Researcher: I want to understand the surface our binder covers. The target is a 4Fe-4S dicluster domain-containing protein from Thermoprotei, and the binder is a nanobody, numbered sequentially along its chain.

Target sequence: MRLLNLEKLLVPVGFLQISPELCKGCGFCIEFCPRNVLEFSEDVNSRGYHYPIIRKGMEMSCSACGMCQRICPDYAIYLEKVEKIPAKKVIR
Starting nanobody: QVQLVESGGGLVQAGGSLRLSCAASGYTSSILLIGWFRQAPGKEREGVAAMDYRGDITLYADSVKGRFTISRDKGKNTVYLQMDSLKPEDTATYYCAAVSDYYTPPRRRHWGQGTQVTVSS

This is the structural model for those sequences.
């Protein structure tokens, strides 16, 4: 019996929109991300704050949980879209 | 500035409970969010629970949902983390952190010193 067939299993993948100029650099989104897909930018926005970016290699790793959007006090990050993608195509 | 002091950590057996406290002082009227974070040796720091300092919004990491409760004593500027059904995996240094209205140099957030929680099996 094949109980876990990745060809038939769809998982949600989230695609985030980040607005660097709104961000005030608190970092809560980074540290509450259950998949650890976020890190601070090396650059700063026009007000001198580092902002979240997607870690290299993790562009398909967001689980669409919405944590970052819910926690952000600046409305600088939100879940732009969610796609259900076969699990075999999702790294990790 | 905002100053934060954690307390309430300790050694407890699996299945036990602890209550952490985070006492805030200074310019506490500027606080937007306050939360609990933890870091185990060799791991990245992770968010555990957070709350809107002025509203009703609470947020929990999936790994602690249903076991941990964040709450606030408005009269004392103190935030609590009630930790029930503790597991060895919860062993970490626990920190509280606050986010103010704007970035306060040199810090992006205001952090406490941390309190150790050790859960033995």
């Amino acid at each position: 019996m094949r109980l876990l067939n990745l060809e038939k299993l769809l998982v949600p993948v989230g695609f985030l929109q980040i607005s660097p100029e709104l961000c005030k650099g608190c970092g809560f989104c980074i540290e509450f991300c259950p998949r650890n897909v976020l890190e601070f930018s090396e650059d700063v926005n026009s007000r001198g704050y580092h902002y979240p970016i997607i870690r290299k290699g993790m562009e398909m790793s967001c689980s669409a949980c919405g944590m970052c959007q819910r926690i952000c006090p600046d409305y600088a990050i939100y879940l732009e879209k969610v796609e259900k993608i076969p699990a075999k195509k999702v790294i990790r | 500035q905002v100053q934060l002091v954690e307390s309430g950590g300790g050694l407890v057996q699996a299945g036990g409970s602890l209550r952490l406290s985070c006492a805030a002082s200074g310019y506490t009227s500027s606080i937007l969010l306050i939360g609990w974070f933890r870091q185990a040796p060799g791991k990245e720091r992770e968010g555990v629970a957070a709350m809107d300092y002025r509203g009703d919004i609470t947020l929990y990491a999936d790994s602690v949902k249903g076991r941990f409760t964040i709450s606030r004593d408005k009269g004392k500027n103190t935030v609590y983390l009630q930790m029930d059904s503790l597991k060895p995996e919860d062993t970490a240094t626990y920190y509280c952190a606050a986010v103010s209205d704007y970035y306060t140099p040199p810090r992006r957030r205001h952090w406490g010193q941390g309190t150790q929680v050790t859960v033995s099996s």

What does that surface look like?

Modeller: It is a mixed patch. Target Phe28, Phe32, Met67 and Ile71 offer greasy helix surface, with Glu31 as a negative charge among them. Around them run loops: Lys24 to Gly27, Arg47 to His50, and Cys72 to Tyr75. In the starting pose, binder Leu33, Phe37, Leu59 and Val99 cover the greasy part, while binder Arg45 and Arg109 pair with target Glu31. Every structure and every verdict on binding here is computed; none has been measured.

Researcher: Step 1 is Y103S, in CDR3. Tyr103 rests its ring against target Tyr49. What happens when that ring goes?

Modeller: The mutant is expected to be a stronger binder, so Y103S joins the reference. Ser103 only grazes target Tyr49. The contacts don't explain a gain; perhaps the aromatic contact was worth little here.

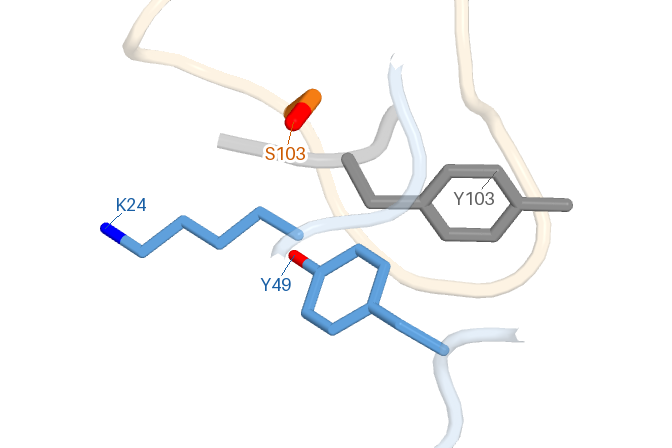
Close-up of Y103S, with the old side chain in gray, the new one in orange, and target residues Lys24 and Tyr49 in blue. In every panel, a dashed line is a polar contact in that particular model; the text counts only contacts that most of the models share.

Researcher: Step 2 is V99S, also in CDR3. Val99 sits against target Cys26 and Phe28. Does a small polar residue serve there?

Modeller: It is expected to hurt badly, and the reference stays as it is. The model finds no dependable placement for the mutant, so there are no new contacts to read. The likely reason is that serine gives up the greasy surface that valine offers Phe28.

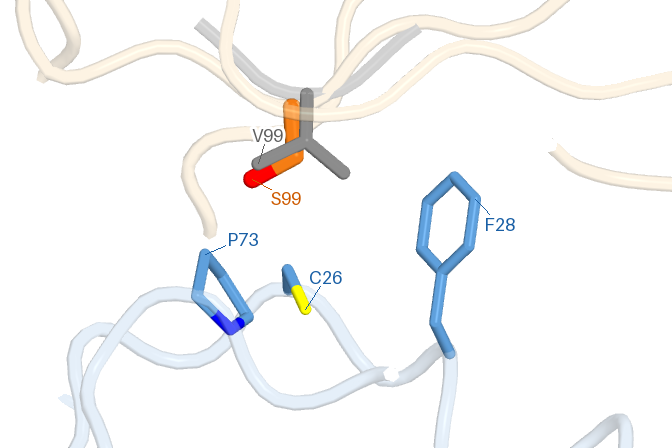
Close-up of V99S beside target residues Cys26, Phe28 and Pro73.

Researcher: Step 3 is R108P. Arg108, in CDR3, makes only light contact with target Gly25 and Cys26. How much does proline matter at such a spot?

Modeller: A great deal: predicted affinity decreases sharply, and the mutation is dropped. Again the pose is not trustworthy. Since the old side chain did little, the problem may be proline itself, which stiffens the backbone and cannot offer a backbone N–H.

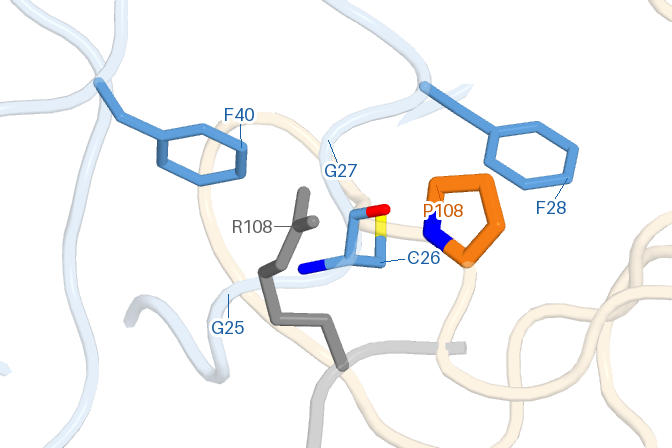
Close-up of R108P, laid onto the earlier design's pose, with target residues Gly25, Cys26, Gly27, Phe28 and Phe40.

Researcher: Step 4 pairs R108P with L33A. Leu33, in CDR1, lies against target Phe28, Ile71 and Pro73, and Arg108 is as before. What does the pair do?

Modeller: The pair is predicted to be very harmful, and the reference is unchanged. No reliable pose emerges here either. R108P is already that damaging alone, so this step cannot show what trimming Leu33 costs.

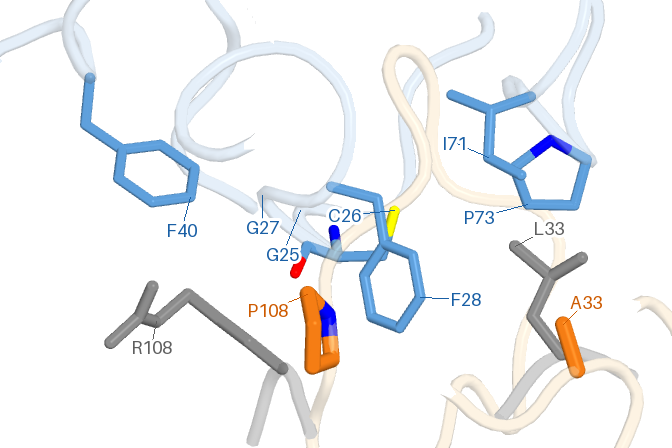
Close-up of R108P and L33A, laid onto the earlier design's pose, with target residues Gly25, Cys26, Gly27, Phe28, Phe40, Ile71 and Pro73.

Researcher: Step 5 combines G55R, in CDR2, with S100P, in CDR3. Neither Gly55 nor Ser100 has a lasting contact with the target. Does the pair change anything?

Modeller: Yes, it is predicted to strengthen binding, and both mutations enter the reference. The Arg55 side chain hydrogen-bonds to the backbone of target Arg70, Ile71 and Cys72 and lies against Tyr75. Pro100 still touches nothing steadily. A long polar side chain reaching exposed backbone is a plausible source of the gain, but Pro100's share is unknown.

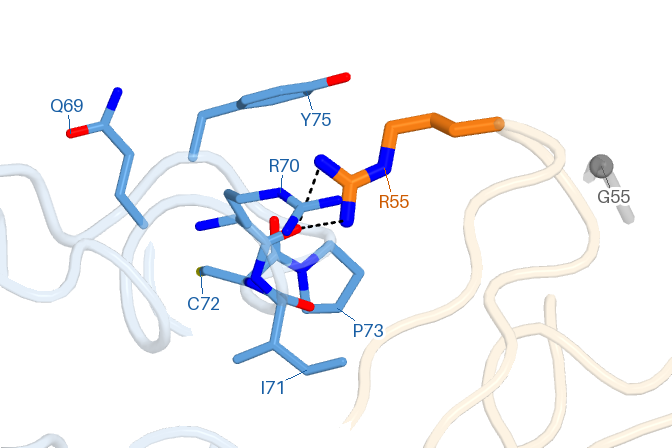
Close-up of G55R, the old binder laid onto the new pose, with target residues Gln69, Arg70, Ile71, Cys72, Pro73 and Tyr75.

Researcher: Step 6 is L59Y with A97L. Leu59, in CDR2, covers target Met67, Arg70 and Ile71; Ala97, in CDR3, brushes Phe28. Are larger side chains useful?

Modeller: Not as a pair: the double mutant is expected to be a weaker binder, and the reference holds. Tyr59 keeps all three neighbours and even adds a side-chain hydrogen bond to the backbone of Arg70. Leu97 still only brushes Phe28, while binder Arg55 loses its bond to Ile71. Added bulk may disturb the fit, though the blame can't be divided.

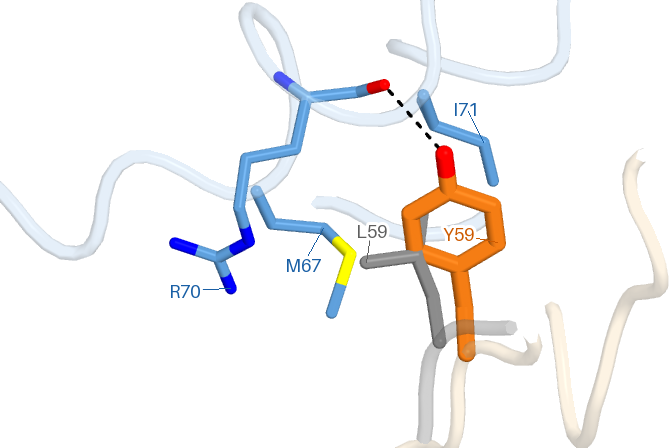
Close-up of L59Y beside target residues Met67, Arg70 and Ile71.

Researcher: Step 7 is L33I, alone. Leu33 still touches target Phe28, Ile71 and Pro73. Isoleucine is just as greasy, so does the swap matter?

Modeller: It does; the mutation is predicted to weaken binding and is not kept. Ile33 touches the same three residues, but nearby binder Ala50 loses its contact with Phe28. With size and polarity matched, the branched shape may simply fit less well.

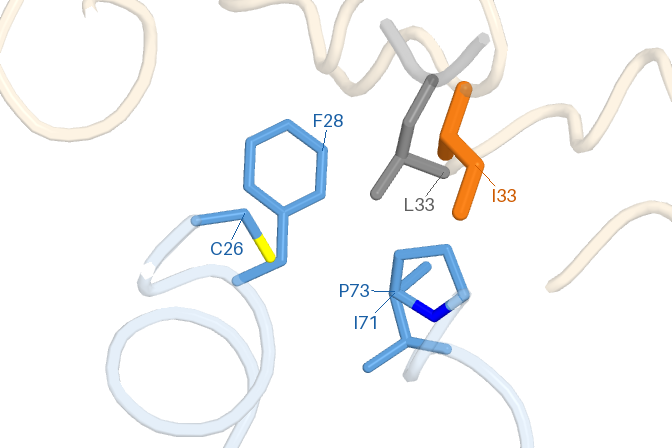
Close-up of L33I beside target residues Cys26, Phe28, Ile71 and Pro73.

Researcher: Step 8 is V99D with R109K. Val99 covers target Cys26 and Phe28. Arg109, also in CDR3, bonds to the backbone of Cys26, lies along Cys26, Gly27 and Phe28, and pairs with Glu31. Can these replacements hold on?

Modeller: Predicted affinity decreases, so the reference keeps Val99 and Arg109. Asp99 stays by Cys26 but leaves Phe28, and Lys109 has no lasting contact, though its positive charge is preserved. Binder Leu32 also loses Pro73. A charge suits a greasy spot poorly, but the step doesn't separate the two mutations.

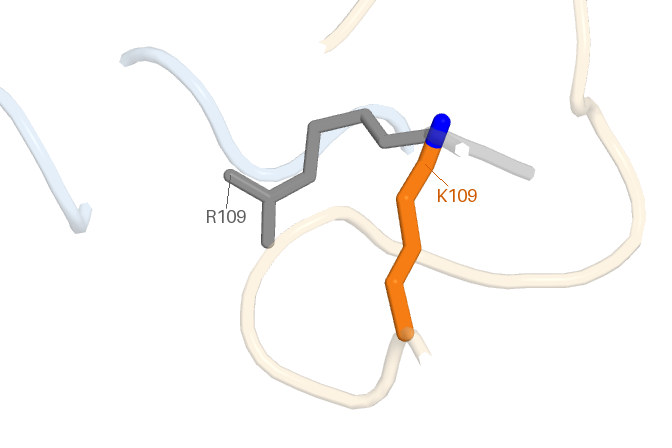
Close-up of R109K, the old binder laid onto the new pose, with no target residue close enough to be drawn.

Researcher: Step 9 takes two positions back to their starting residues: R55G and S103Y. Arg55 holds the backbone of target Arg70, Ile71 and Cys72 and touches Tyr75; Ser103 has no steady partner. How does that compare?

Modeller: The double mutant is expected to be a much weaker binder, and both reversions are rejected. Tyr103 gains contacts with Lys24 and Tyr49 and a hydrogen bond from its own backbone to Tyr49. Gly55 holds nothing. Losing arginine's polar contacts probably outweighs what the tyrosine gains, though the two were changed together.

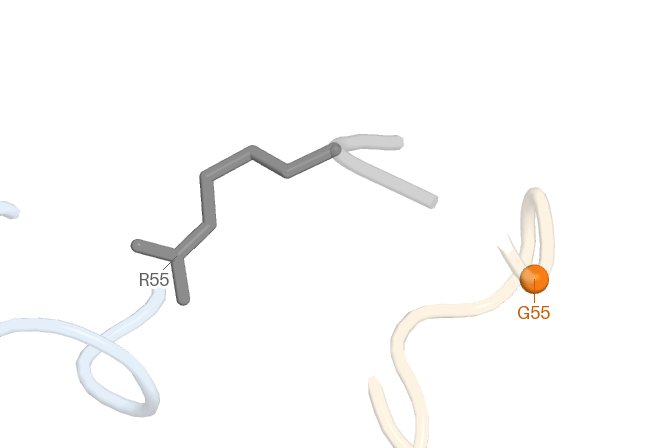
Close-up of R55G, the old binder laid onto the new pose, with no target residue close enough to be drawn.

Researcher: Step 10 is D52N, in CDR2. Asp52 just grazes target Pro73. What does removing its charge do?

Modeller: The mutation is expected to help, and Asn52 becomes part of the reference. Its side chain hydrogen-bonds to the backbone of Arg70 and Ile71. Arg55 shifts, now bonding to the backbone of Gln69 as well as Cys72; Ala97 settles against Phe28, and Pro106 forms a backbone bond with His50. A neutral amide appears better suited than a negative charge to this stretch of backbone.

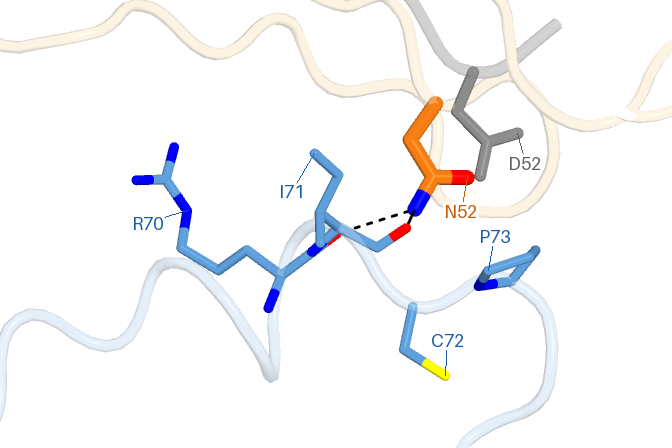
Close-up of D52N beside target residues Arg70, Ile71, Cys72 and Pro73.

Researcher: Step 11 is L32F with N52T. Leu32, in CDR1, lies on target Pro73, and Asn52 holds the backbone of Arg70 and Ile71. Do these substitutes work?

Modeller: Together they are predicted to be very harmful, so neither is adopted. Phe32 stays on Pro73, but Thr52 has no lasting contact. Arg54 loses its bond to the backbone of Pro73; Arg55 trades its Gln69 bond for one to Tyr75, and Ala97 leaves Phe28. The shorter threonine, lacking the amide, is a likely contributor, but Phe32 can't be cleared.

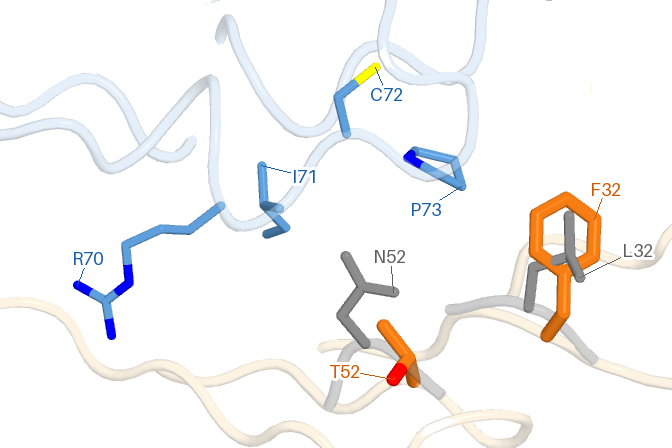
Close-up of N52T and L32F beside target residues Arg70, Ile71, Cys72 and Pro73.

Researcher: Step 12 is T104S, in CDR3. Thr104 lightly touches target Tyr49. Does the lost methyl group count?

Modeller: The change is predicted to be harmless, with no gain to carry forward. Ser104 makes the same light contact, and both residues are small and polar.

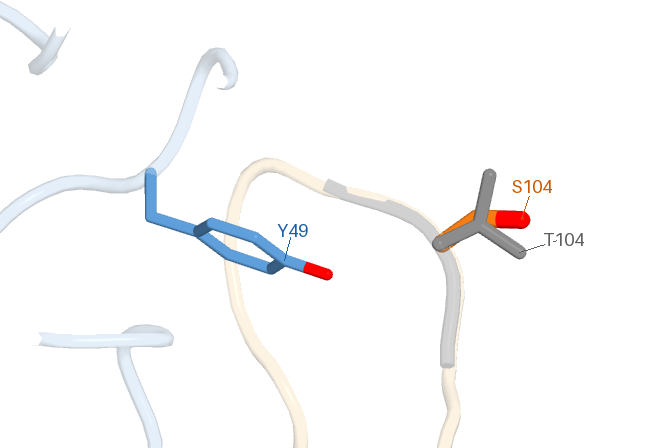
Close-up of T104S beside target residue Tyr49.

Researcher: Step 13 is I34L, in CDR1. Ile34 skims target Phe28. Is this position as particular as its neighbour, 33?

Modeller: Apparently not: predicted affinity is essentially unchanged, and the reference keeps Ile34. Leu34 skims Phe28 in the same way, a swap between greasy residues of equal size at the margin of the contact.

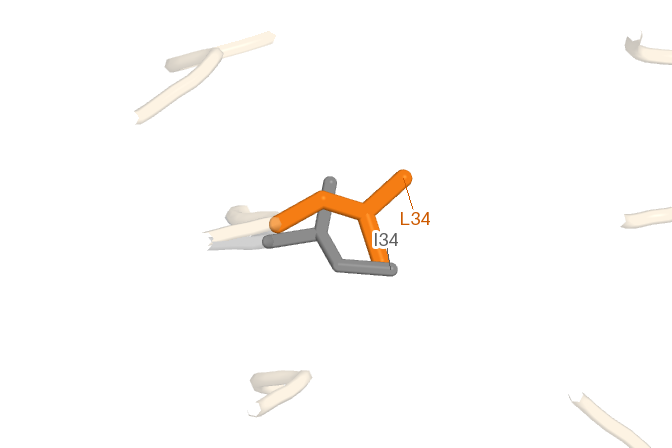
Close-up of I34L, with no target residue close enough to be drawn.

Researcher: Step 14 is L59V, in CDR2. Leu59 covers target Met67, Arg70 and Ile71. Is a smaller greasy residue enough?

Modeller: It seems so, since the mutant is expected to bind about as well as the reference, which stays put. Val59 keeps those contacts and adds Phe32, while binder Arg108 loses a backbone bond with Gly25. Greasy character is preserved, which may be what counts.

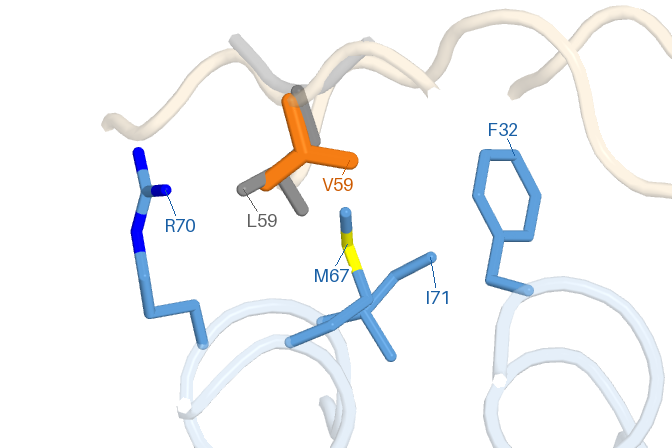
Close-up of L59V beside target residues Phe32, Met67, Arg70 and Ile71.

Researcher: Step 15 is R108H. In the current reference, Arg108 does more than at the start: it has backbone bonds with target Lys24 and Gly25, pairs with Asp74, and lies against Lys24 despite the like charge. What if histidine replaces it?

Modeller: Little changes in predicted affinity, and the mutation isn't taken up. That is surprising, because His108 has no lasting contact, Pro106 loses His50, and Arg107 loses Phe40. Relief from the like charge of Lys24 may offset some of this, but the contacts don't settle it.

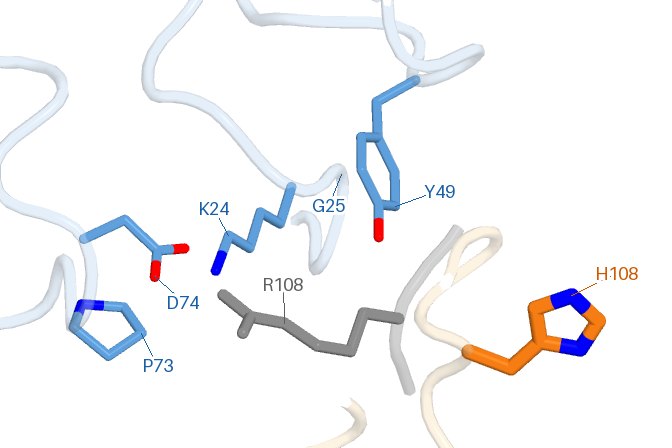
Close-up of R108H beside target residues Lys24, Gly25, Tyr49, Pro73 and Asp74.

Researcher: Step 16 is R107Y, in CDR3. Arg107 rests on target Phe40. Would an aromatic residue do better?

Modeller: Neither better nor worse, by prediction, so Arg107 remains. Tyr107 turns to Tyr49 instead of Phe40; one contact with an aromatic residue replaces another, which may explain the balance.

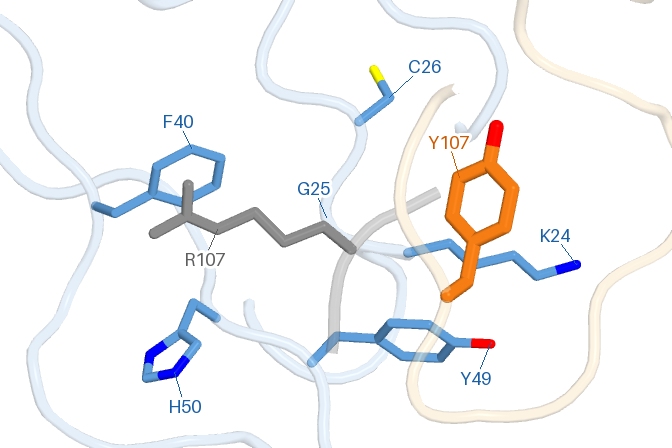
Close-up of R107Y beside target residues Lys24, Gly25, Cys26, Phe40, Tyr49 and His50.

Researcher: Which design comes out on top overall?

Modeller: The one reached at step 10, carrying Y103S, G55R, S100P and D52N. It is predicted to bind far more strongly than the start, with a confident modelled interface.

Final design: QVQLVESGGGLVQAGGSLRLSCAASGYTSSILLIGWFRQAPGKEREGVAAMNYRRDITLYADSVKGRFTISRDKGKNTVYLQMDSLKPEDTATYYCAAVPDYSTPPRRRHWGQGTQVTVSS

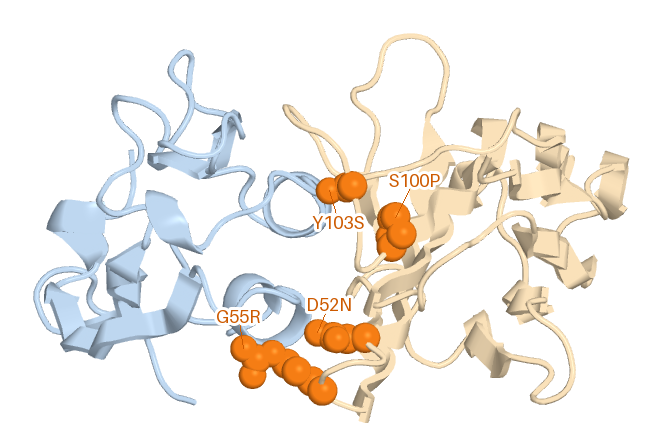
The whole final complex, with the target in pale blue, the binder in pale orange, and the side chains that differ from the start as orange spheres.

Researcher: So what does this target want from a binder?

Modeller: The predictions favor a greasy centre with polar arms around it. Against Phe28, Ile71 and Pro73, position 33 favors leucine, and even isoleucine costs something. Position 99 needs a greasy residue facing Cys26 and Phe28; serine fails there, and aspartate fares poorly in a pair. Position 59 accepts leucine or valine, while tyrosine is doubtful, having been tried only alongside A97L.

In CDR2, polar side chains should reach the backbone of residues 69 to 72. Asparagine at 52 is favored over aspartate, and probably over threonine. Arginine at 55 looks valuable, though it was never tested alone. Arginine at 109, facing Glu31 and Cys26, is worth keeping, with the caution that lysine was tried only with V99D.

Position 103 favors serine over tyrosine, for reasons the contacts leave open. Positions 34, 104 and 107 tolerate the swaps tried. Position 108 tolerates histidine, but proline there is the clearest thing to avoid, along with polar or charged residues in the greasy centre.